A minibinder against a Crp/Fnr family regulator from Myxococcia

The surface this binder covers, on a Crp/Fnr family transcriptional regulator from Myxococcia, takes in a loop near the target's N-terminus, several strands and the helices beside them. Much of it is hydrophobic, with lysines and arginines around the margin. The binder has 63 residues, arranged as an N-terminal loop and two helices.

Target sequence: MDAGSLGPKLAKTFPKGTVLFREGDPGAEMFIILSGSIRVSKQIGNLERTLTVMGAGEFIGEMAILTGENRSATATIEDEARLVPIDAAMLESLVARSPEVAVRLLKRLAFRLKAANDLAAILLHRDARVRVVRGVALLVETRGVDRGEDEVFIEVSPVELAGQLGLEPAEVTEVLGRLERGGMITPVPGEGGYTVRDLERLREFVDFISARETLGELG

Starting binder: MHRFFRLNKRFLKEFQKEAEEILSEAEKEAEKSDDKEKNEDAKLDAIIEVINLYFQFLEKQKR

Folding the sequences together gives this model.
């Protein structure tokens, strides 16, 4: 059995709409993303909810091979992707040859853990406005794309964000509109999202609104 | 800590091009040799290089 053998092509193409793996299935491979995008989701009740969208340079599917557990989420190709499949034996070989690879994987996992903790903390707030503002800040940190000149783009689906925040889409849309009118975010026509020019100002506003909620001063 | 873990549009295109070249070169070298162990090592090294390349571009982007 040639379980550790790499095939003649290291990268494979996955068309849009392909389900790379499903929540609950056994998993034998992780993947490095060279290009494209992968939507990670879980079934919550009757709804499939997006946890994140991963892109180039990220690893996906590593939890199953690291823990020995079945897939914890469903991964679906959103934009046609080029992926490098890596099984557990290959991962061990990569880490043995380059401990720096292990450090980089740990840093990505630590970042994902921090993002998950931040979301949990957001959900402790009762005020929808606080949840949405903090949720936007989290999107900037986790899925922000640098556009140059201190401008960051985030793709925002109000329906998906509402699901993550435990809110109705109309509530999310209303608060996004207020942020837009206040100059904190600027819509980008045709791209399904917003730019944020002054990250420090956004952070200051997040702190301000959070503090006022604690003091019962939000109207 | 790092504000962003994603490359902008320009660096993403450069990363993708260079990553594919690195992988292709390892595949070509493996075709020239019958030594399975050396061929597997070359492919593993190419994967390591691609991983490191992404982070090198992230550092460039911060400057």
């Amino acid at each position: 059995m040639d379980a550790g053998s790499l095939g003649p092509k290291l990268a494979k193409t996955f068309p849009k709409g392909t389900v790379l793996f499903r929540e609950g299935d056994p998993g034998a491979e992780m993947f490095i993303i060279l290009s494209g995008s992968i939507r990670v989701s879980k079934q919550i009740g009757n709804l499939e909810r997006t946890l994140t969208v991963m892109g180039a340079g990220e690893f996906i599917g590593e939890m199953a091979i690291l823990t020995g557990e079945n897939r914890s989420a469903t991964a679906t190709i959103e934009d046609e992707a080029r992926l490098v499949p890596i099984d557990a034996a290959m991962l061990e070989s990569l880490v043995a040859r380059s401990p720096e690879v292990a450090v980089r994987l740990l840093k990505r996992l630590a970042f994902r853990l921090k993002a998950a903790n931040d979301l949990a903390a957001i959900l402790l707030h009762r005020d929808a406005r606080v949840r949405v503002v903090r949720g936007v800040a989290l999107l900037v940190e986790t899925r922000g794309v640098d556009r140059g000149e201190d401008e960051v783009f985030i793709e925002v689906s109000p329906v998906e964000l509402a699901g993550q925040l435990g809110l109705e889409p109309a509530e999310v849309t209303e608060v996004l509109g207020r942020l837009e009118r206040g100059g904190m975010i600027t819509p980008v026509p045709g791209e399904g999202g917003y730019t944020v020019r002054d990250l420090e100002r956004l952070r200051e506003f997040v702190d301000f609104i959070s503090a006022r909620e604690t003091l019962g001063e939000l109207g | 800590m790092h504000r962003f873990f994603r490359l902008n549009k320009r660096f993403l295109k450069e990363f993708q091009k260079e990553a594919e070249e690195i992988l292709s070169e390892a595949e070509k070298e493996a075709e020239k040799s019958d030594d399975k162990e050396k061929n597997e090592d070359a492919k593993l090294d190419a994967i390591i290089e691609v991983i490191n390349l992404y982070f090198q571009f992230l550092e460039k982007q911060k400057r």

Nothing here is measured: the structures are computer models, and every effect on binding is a judgment drawn from them. Each mutant is made from the current lead, initially the starting binder, and compared with it. Substitutions always refer to the binder.

The binder with F4Y+E27Y+I51F is predicted to underperform the current lead by a wide margin. In helix 1, E27 forms a salt bridge with target K9 and a hydrogen bond to the backbone of target L10. Tyrosine gives up both and lies against P8 and K9. In helix 2, the bulkier F51 trades target F59 for L105, while loop position 4 stays peripheral. The lost polar contacts are a plausible cause, though crowding at 51 may contribute.

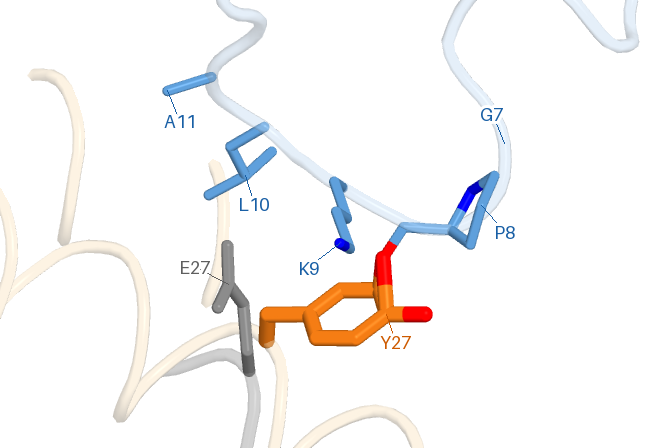
E27Y beside target P8, K9 and L10, with the old side chain gray, the new one orange and the target's residues blue. Each close-up shows one of several predicted models, with close polar atoms joined by dashes; the discussion ignores those that don't recur across predictions.

The H2R+F15Y variant looks, in the prediction, like a better binder than the current lead. Loop position 2 goes from no stable contact to grazing target E141. In helix 1, F15 rests on target L34 and A56, whereas tyrosine keeps only L34. Arginine suits an acidic neighbor, but these small changes do not explain the gain. Both substitutions are carried forward in the new lead.

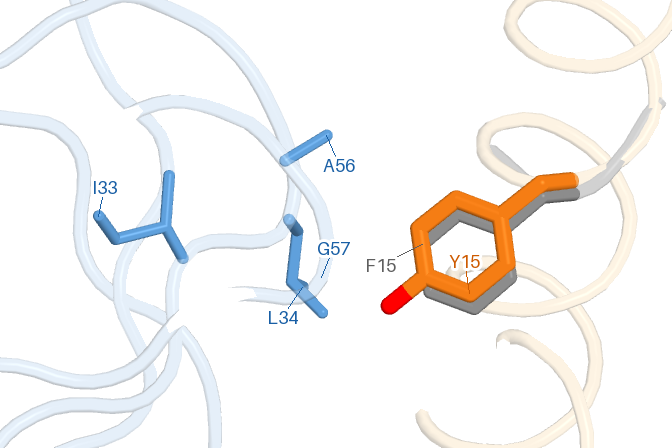
F15Y with target I33, L34, A56 and G57.

The binder is next altered by Q16R+E27K, and its predicted grip on the target is greatly loosened. Position 16, in helix 1, lies against target S35 as either residue. K27, however, loses the contacts with target K9 and L10 and only brushes P8. Putting a positive charge where an acid paired with a lysine is the likelier source of the damage.

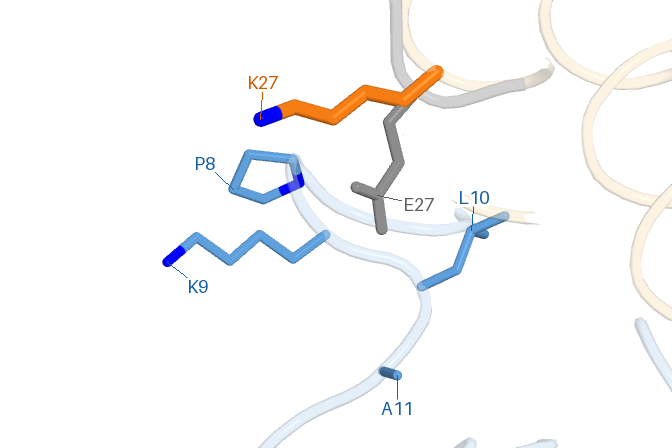
E27K with target P8, K9, L10 and A11.

E27L+V50L lowers the predicted affinity. Leucine at 27 can make neither the salt bridge nor the hydrogen bond, and it hardly reaches target P8 and K9. In helix 2, L50 sits more fully against target L34 than valine does. That extra hydrophobic contact apparently cannot make up for the missing glutamate.

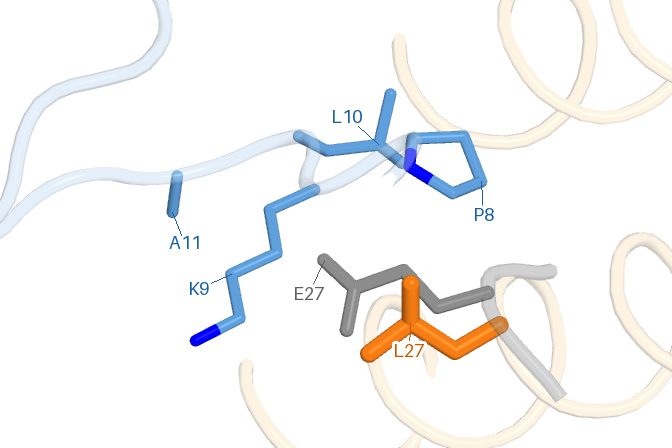
E27L with target P8, K9, L10 and A11.

In the model, M1Q+I48L appears to compromise binding. The first residue loses a faint contact with target R203. L48, in helix 2, meets the same target residues as isoleucine: L94, R97, S98 and V101. Elsewhere, binder F5, R6 and Y15 each lose some packing. The different branching of leucine may change how the helix sits, but the local contacts leave the result unexplained.

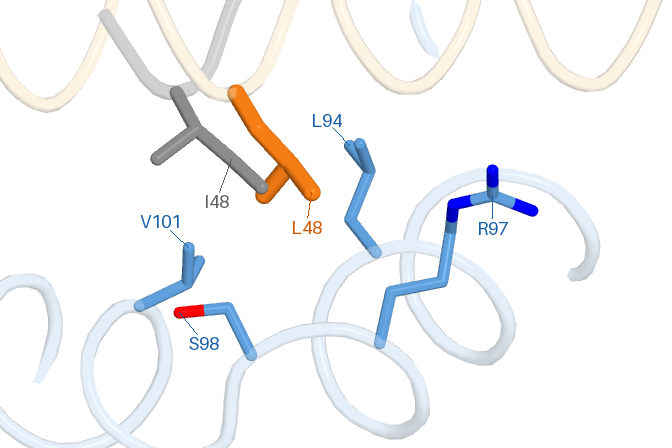
I48L with target L94, R97, S98 and V101.

The binder with F5L+R6A is expected to roughly match the current lead, which stays in place. In the loop, F5 lies against target R108 and F111, while R6 pairs with target E58 and hydrogen-bonds to the V53 backbone. The replacements move to target G144, L5 by packing and A6 through a backbone hydrogen bond. Alanine also removes a positive charge close to target R143, so gains and losses may cancel.

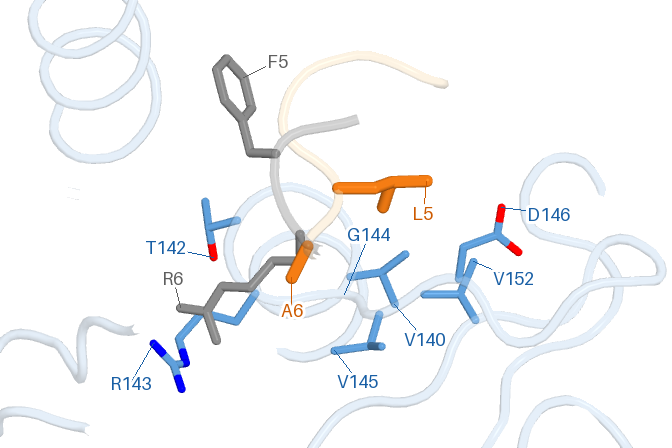
R6A and F5L with target T142, R143, G144 and V145.

The R3N+A19D+L23S variant is predicted to be a far worse binder than the current lead. The model cannot place it reliably, so its contacts are unknown. In the lead, loop residue R3 rests on target L199, and in helix 1, A19 grazes target L34 while L23 covers target L10. Bringing an acid and a small polar residue up to these leucines probably spoils a hydrophobic face, though no single substitution can be blamed.

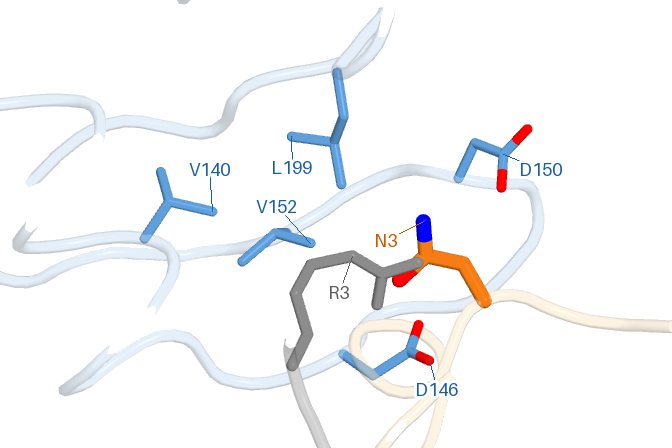
R3N, with the mutant laid onto the earlier design's pose, near target V140, V152 and L199.

With R2D+R6Y+K43Y, the modelled grip stays about as it was. D2 drops the faint contact with target E141. Y6 replaces the salt bridge to target E58 with a hydrogen bond and lies against R143 without repelling it. In helix 2, tyrosine at 43 rests on target L10 just as lysine does. None of the original positive charges seems essential.

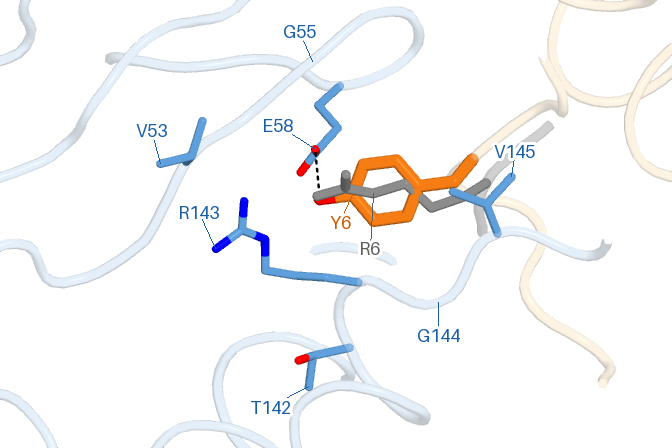
R6Y with target V53, E58, R143 and V145.

N8Q+A30S+D45Q leaves the predicted affinity essentially unchanged. The longer amide at loop position 8 reaches target D146 more fully, and position 30, in helix 1, remains out of contact. In helix 2, Q45 gives up the salt bridge to target R97. Binder D41 also pairs with that arginine, which may make the second acid dispensable.

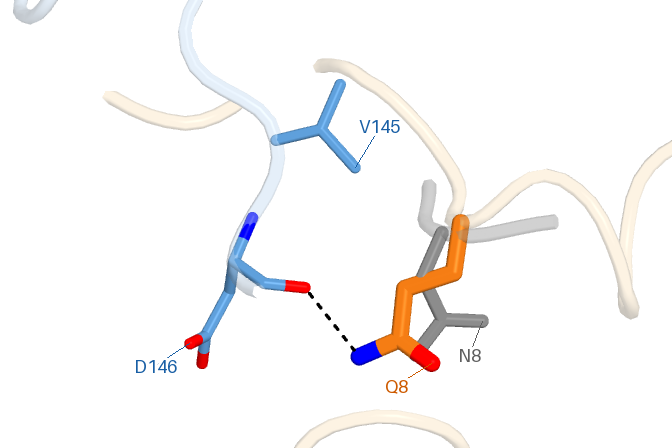
N8Q with target V145 and D146.

By computation, A26M+A30P+E31V appears to weaken binding. All three lie in helix 1. Methionine at 26 turns a light touch on target L10 into real packing, while binder E27 loses its own packing there. Positions 30 and 31 have no stable target contact before or after. Proline and valine are poor helix formers, so the cost may come from disturbing the helix.

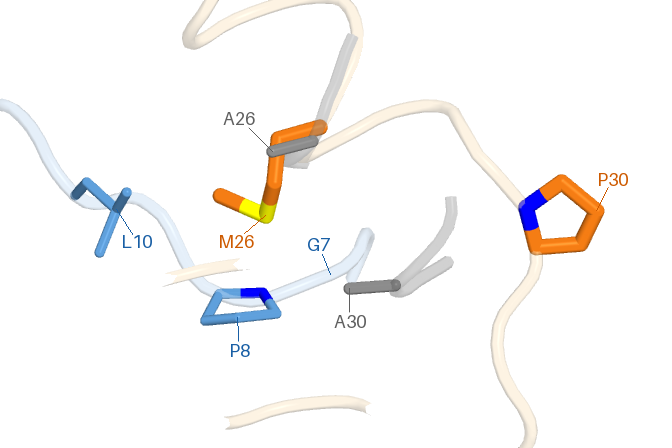
A26M and A30P with target G7, P8 and L10.

The binder with N8Y+E27Y+V50I is predicted to fall far short of the current lead. Y8 settles against target V145, and position 50 still only skims target L34. The binder shifts on the target, and its R6 loses the bonds to V53 and E58. This time Y27 keeps the packing on target K9 and L10 and even the backbone hydrogen bond, but not the salt bridge. That charge pair is missing from every mutant at 27, which suggests that it matters, although E27 is never changed alone.

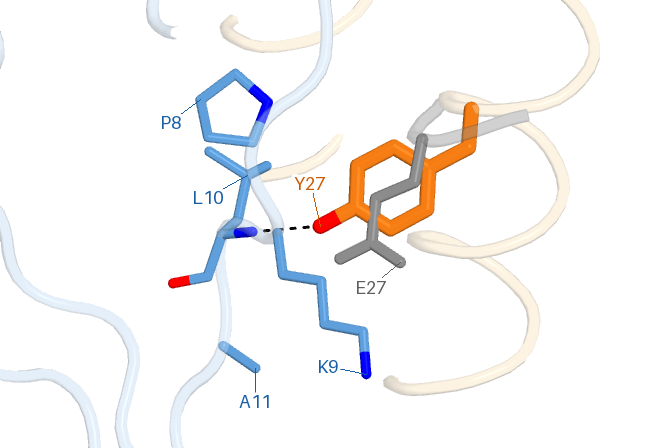
E27Y with target P8, K9, L10 and A11.

The R3H+F5Y+L12A variant looks like a better binder than the current lead in the model. The loop rearranges: H3 lets go of target L199, Y5 moves from target R108 and F111 to V152, and binder F4 takes up K107, R108 and F111. In helix 1, position 12 grazes target A56 as either leucine or alanine. The loop may fit better overall, but the credit cannot be divided. All three substitutions are carried forward in the new lead.

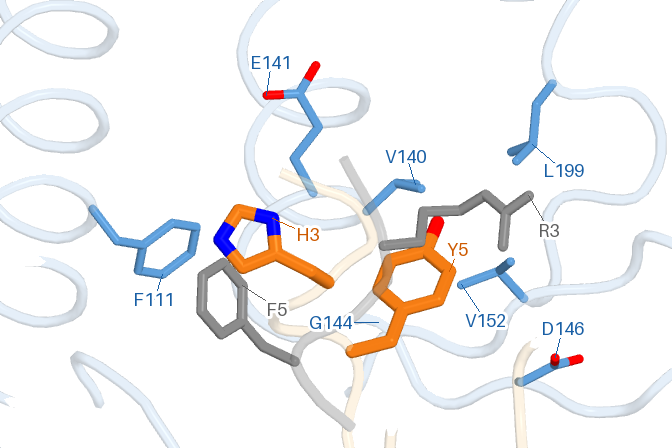
F5Y and R3H with target F111, V140, V152 and L199.

When the binder is altered by F4P+K43P+N52D, its predicted grip holds about level. P4 keeps target F111 but loses K107 and R108. P43 touches target L6 as well as L10, a surprising tolerance for proline in a helix. Further along helix 2, D52 converts a hydrogen bond with target R104 into a salt bridge, while binder I48 loses target V101. These changes may offset one another.

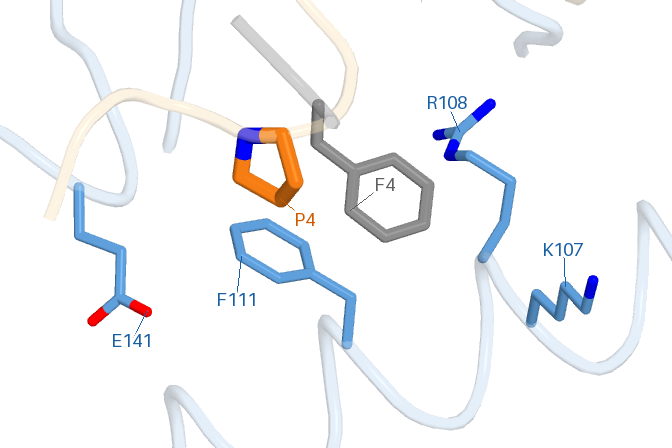
F4P with target K107, R108 and F111.

Q16N+L44W+I47M reduces the computed affinity. N16 stays against target L34 and S35, moving its hydrogen bond from S35 to the L34 backbone. In helix 2, L44 covers target S93, L94 and R97, and I47 covers V84 and L94. Tryptophan adds L6 and M90, while methionine leaves V84 and spreads to L6, L10, I86 and M90. The binder shifts, and its F4 loses its packing. The new side chains touch more of the target but probably fit it less well.

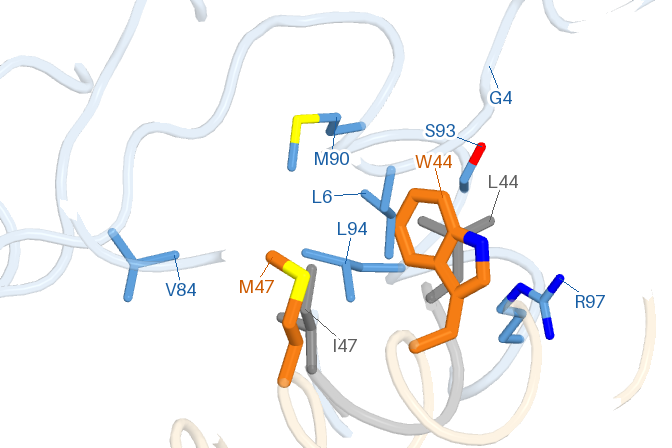
L44W and I47M with target L6, V84, M90, L94 and R97.

In the prediction, K36T+Y54Q+F55M appears to be neutral. All three lie in helix 2. T36 loses a faint contact with target S5, Q54 keeps target G57 but not A56, and M55 lies along target R104 as phenylalanine does. This end of the helix seems not to need aromatic rings.

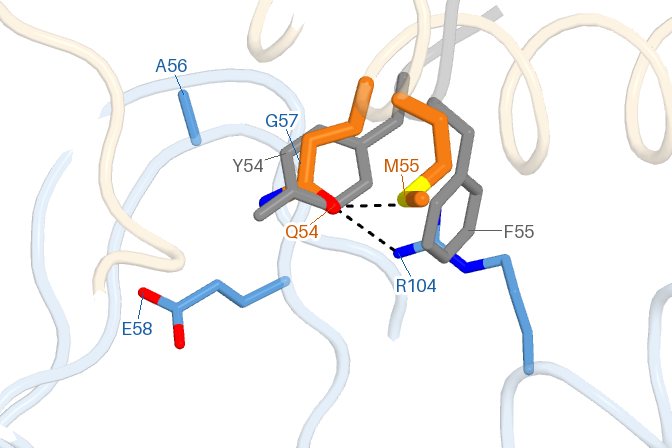
Y54Q and F55M with target A56, G57 and R104.

The binder with F4Y+F11L+Q16A is predicted to be on a par with the current lead. Y4 leaves target K107, R108 and F111, but binder Y5 takes over the last two, so the neighboring rings may stand in for each other. In helix 1, position 11 remains out of contact, and A16 gives up the hydrogen bond to target S35 and most of its packing, with no evident net cost.

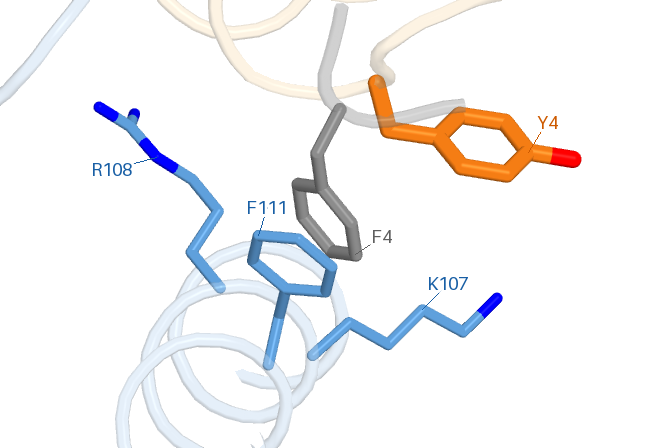
F4Y with target K107, R108 and F111.

As modelled, the R2Q+K36R variant looks like neither a better nor a worse binder than the current lead. Position 2 goes from no stable contact to brushing target F111, and position 36 loses its light touch on target S5. Both lie at the fringe of the interface, which probably explains the indifference.

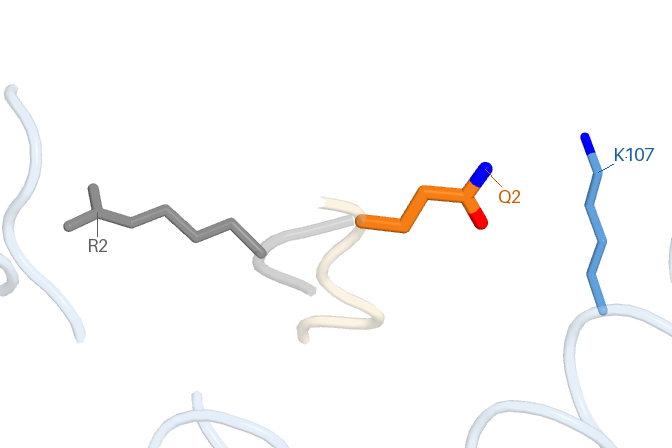
R2Q near target K107, with the old binder laid onto the new pose.

Altered by F4P+N52D, the binder keeps about the same predicted grip. P4 again retains only target F111, while binder H3 and Y5 pick up F111 and R108, respectively. D52 again pairs with target R104, and binder I48 again loses V101. The earlier neutral result for this pair therefore does not depend on K43P.

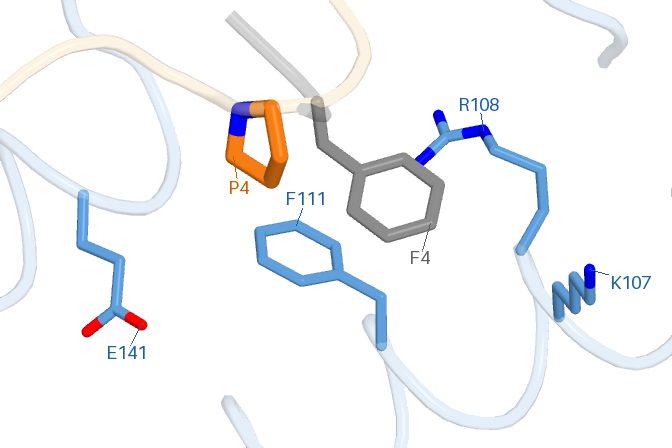
F4P with target K107, R108, F111 and E141.

The best design overall carries H2R+R3H+F5Y+L12A+F15Y. It is predicted to bind better than the starting binder, and its interface is modelled with confidence.

Final binder: MRHFYRLNKRFAKEYQKEAEEILSEAEKEAEKSDDKEKNEDAKLDAIIEVINLYFQFLEKQKR

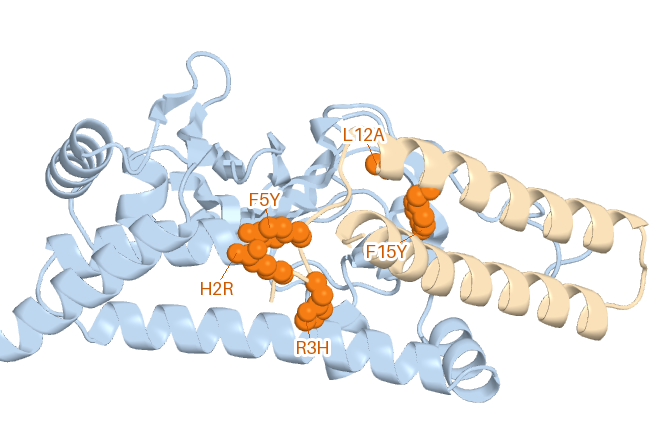
The whole final complex, with the target pale blue, the binder pale orange and the side chains that differ from the start as orange spheres.

For this target, the predictions favor a glutamate at binder position 27, paired with target K9 and bonded to the L10 backbone. Aromatic, aliphatic and basic replacements there all occur in poorer mutants. They also favor a hydrophobic face of moderate bulk: L23 over target L10, a small nonpolar residue at 19, and L44, I47, I48 and I51 over target I32, V84, L94 and V101. Polar residues at 19 and 23, larger or reshaped side chains on helix 2's central positions, and helix-disrupting residues at 30 and 31 are best avoided, though each is seen only alongside other substitutions.

The margins allow more freedom. The preferred design has tyrosine at 15 against target L34 and D41 paired with target R97, while position 52 can meet target R104 with an amide or an acid. Positions 43, 45, 54 and 55 accept quite different side chains. The N-terminal loop can be arranged in several ways, and the predictions favor one with aromatic residues at 4 and 5, reaching target F111 and V152, without requiring either contact.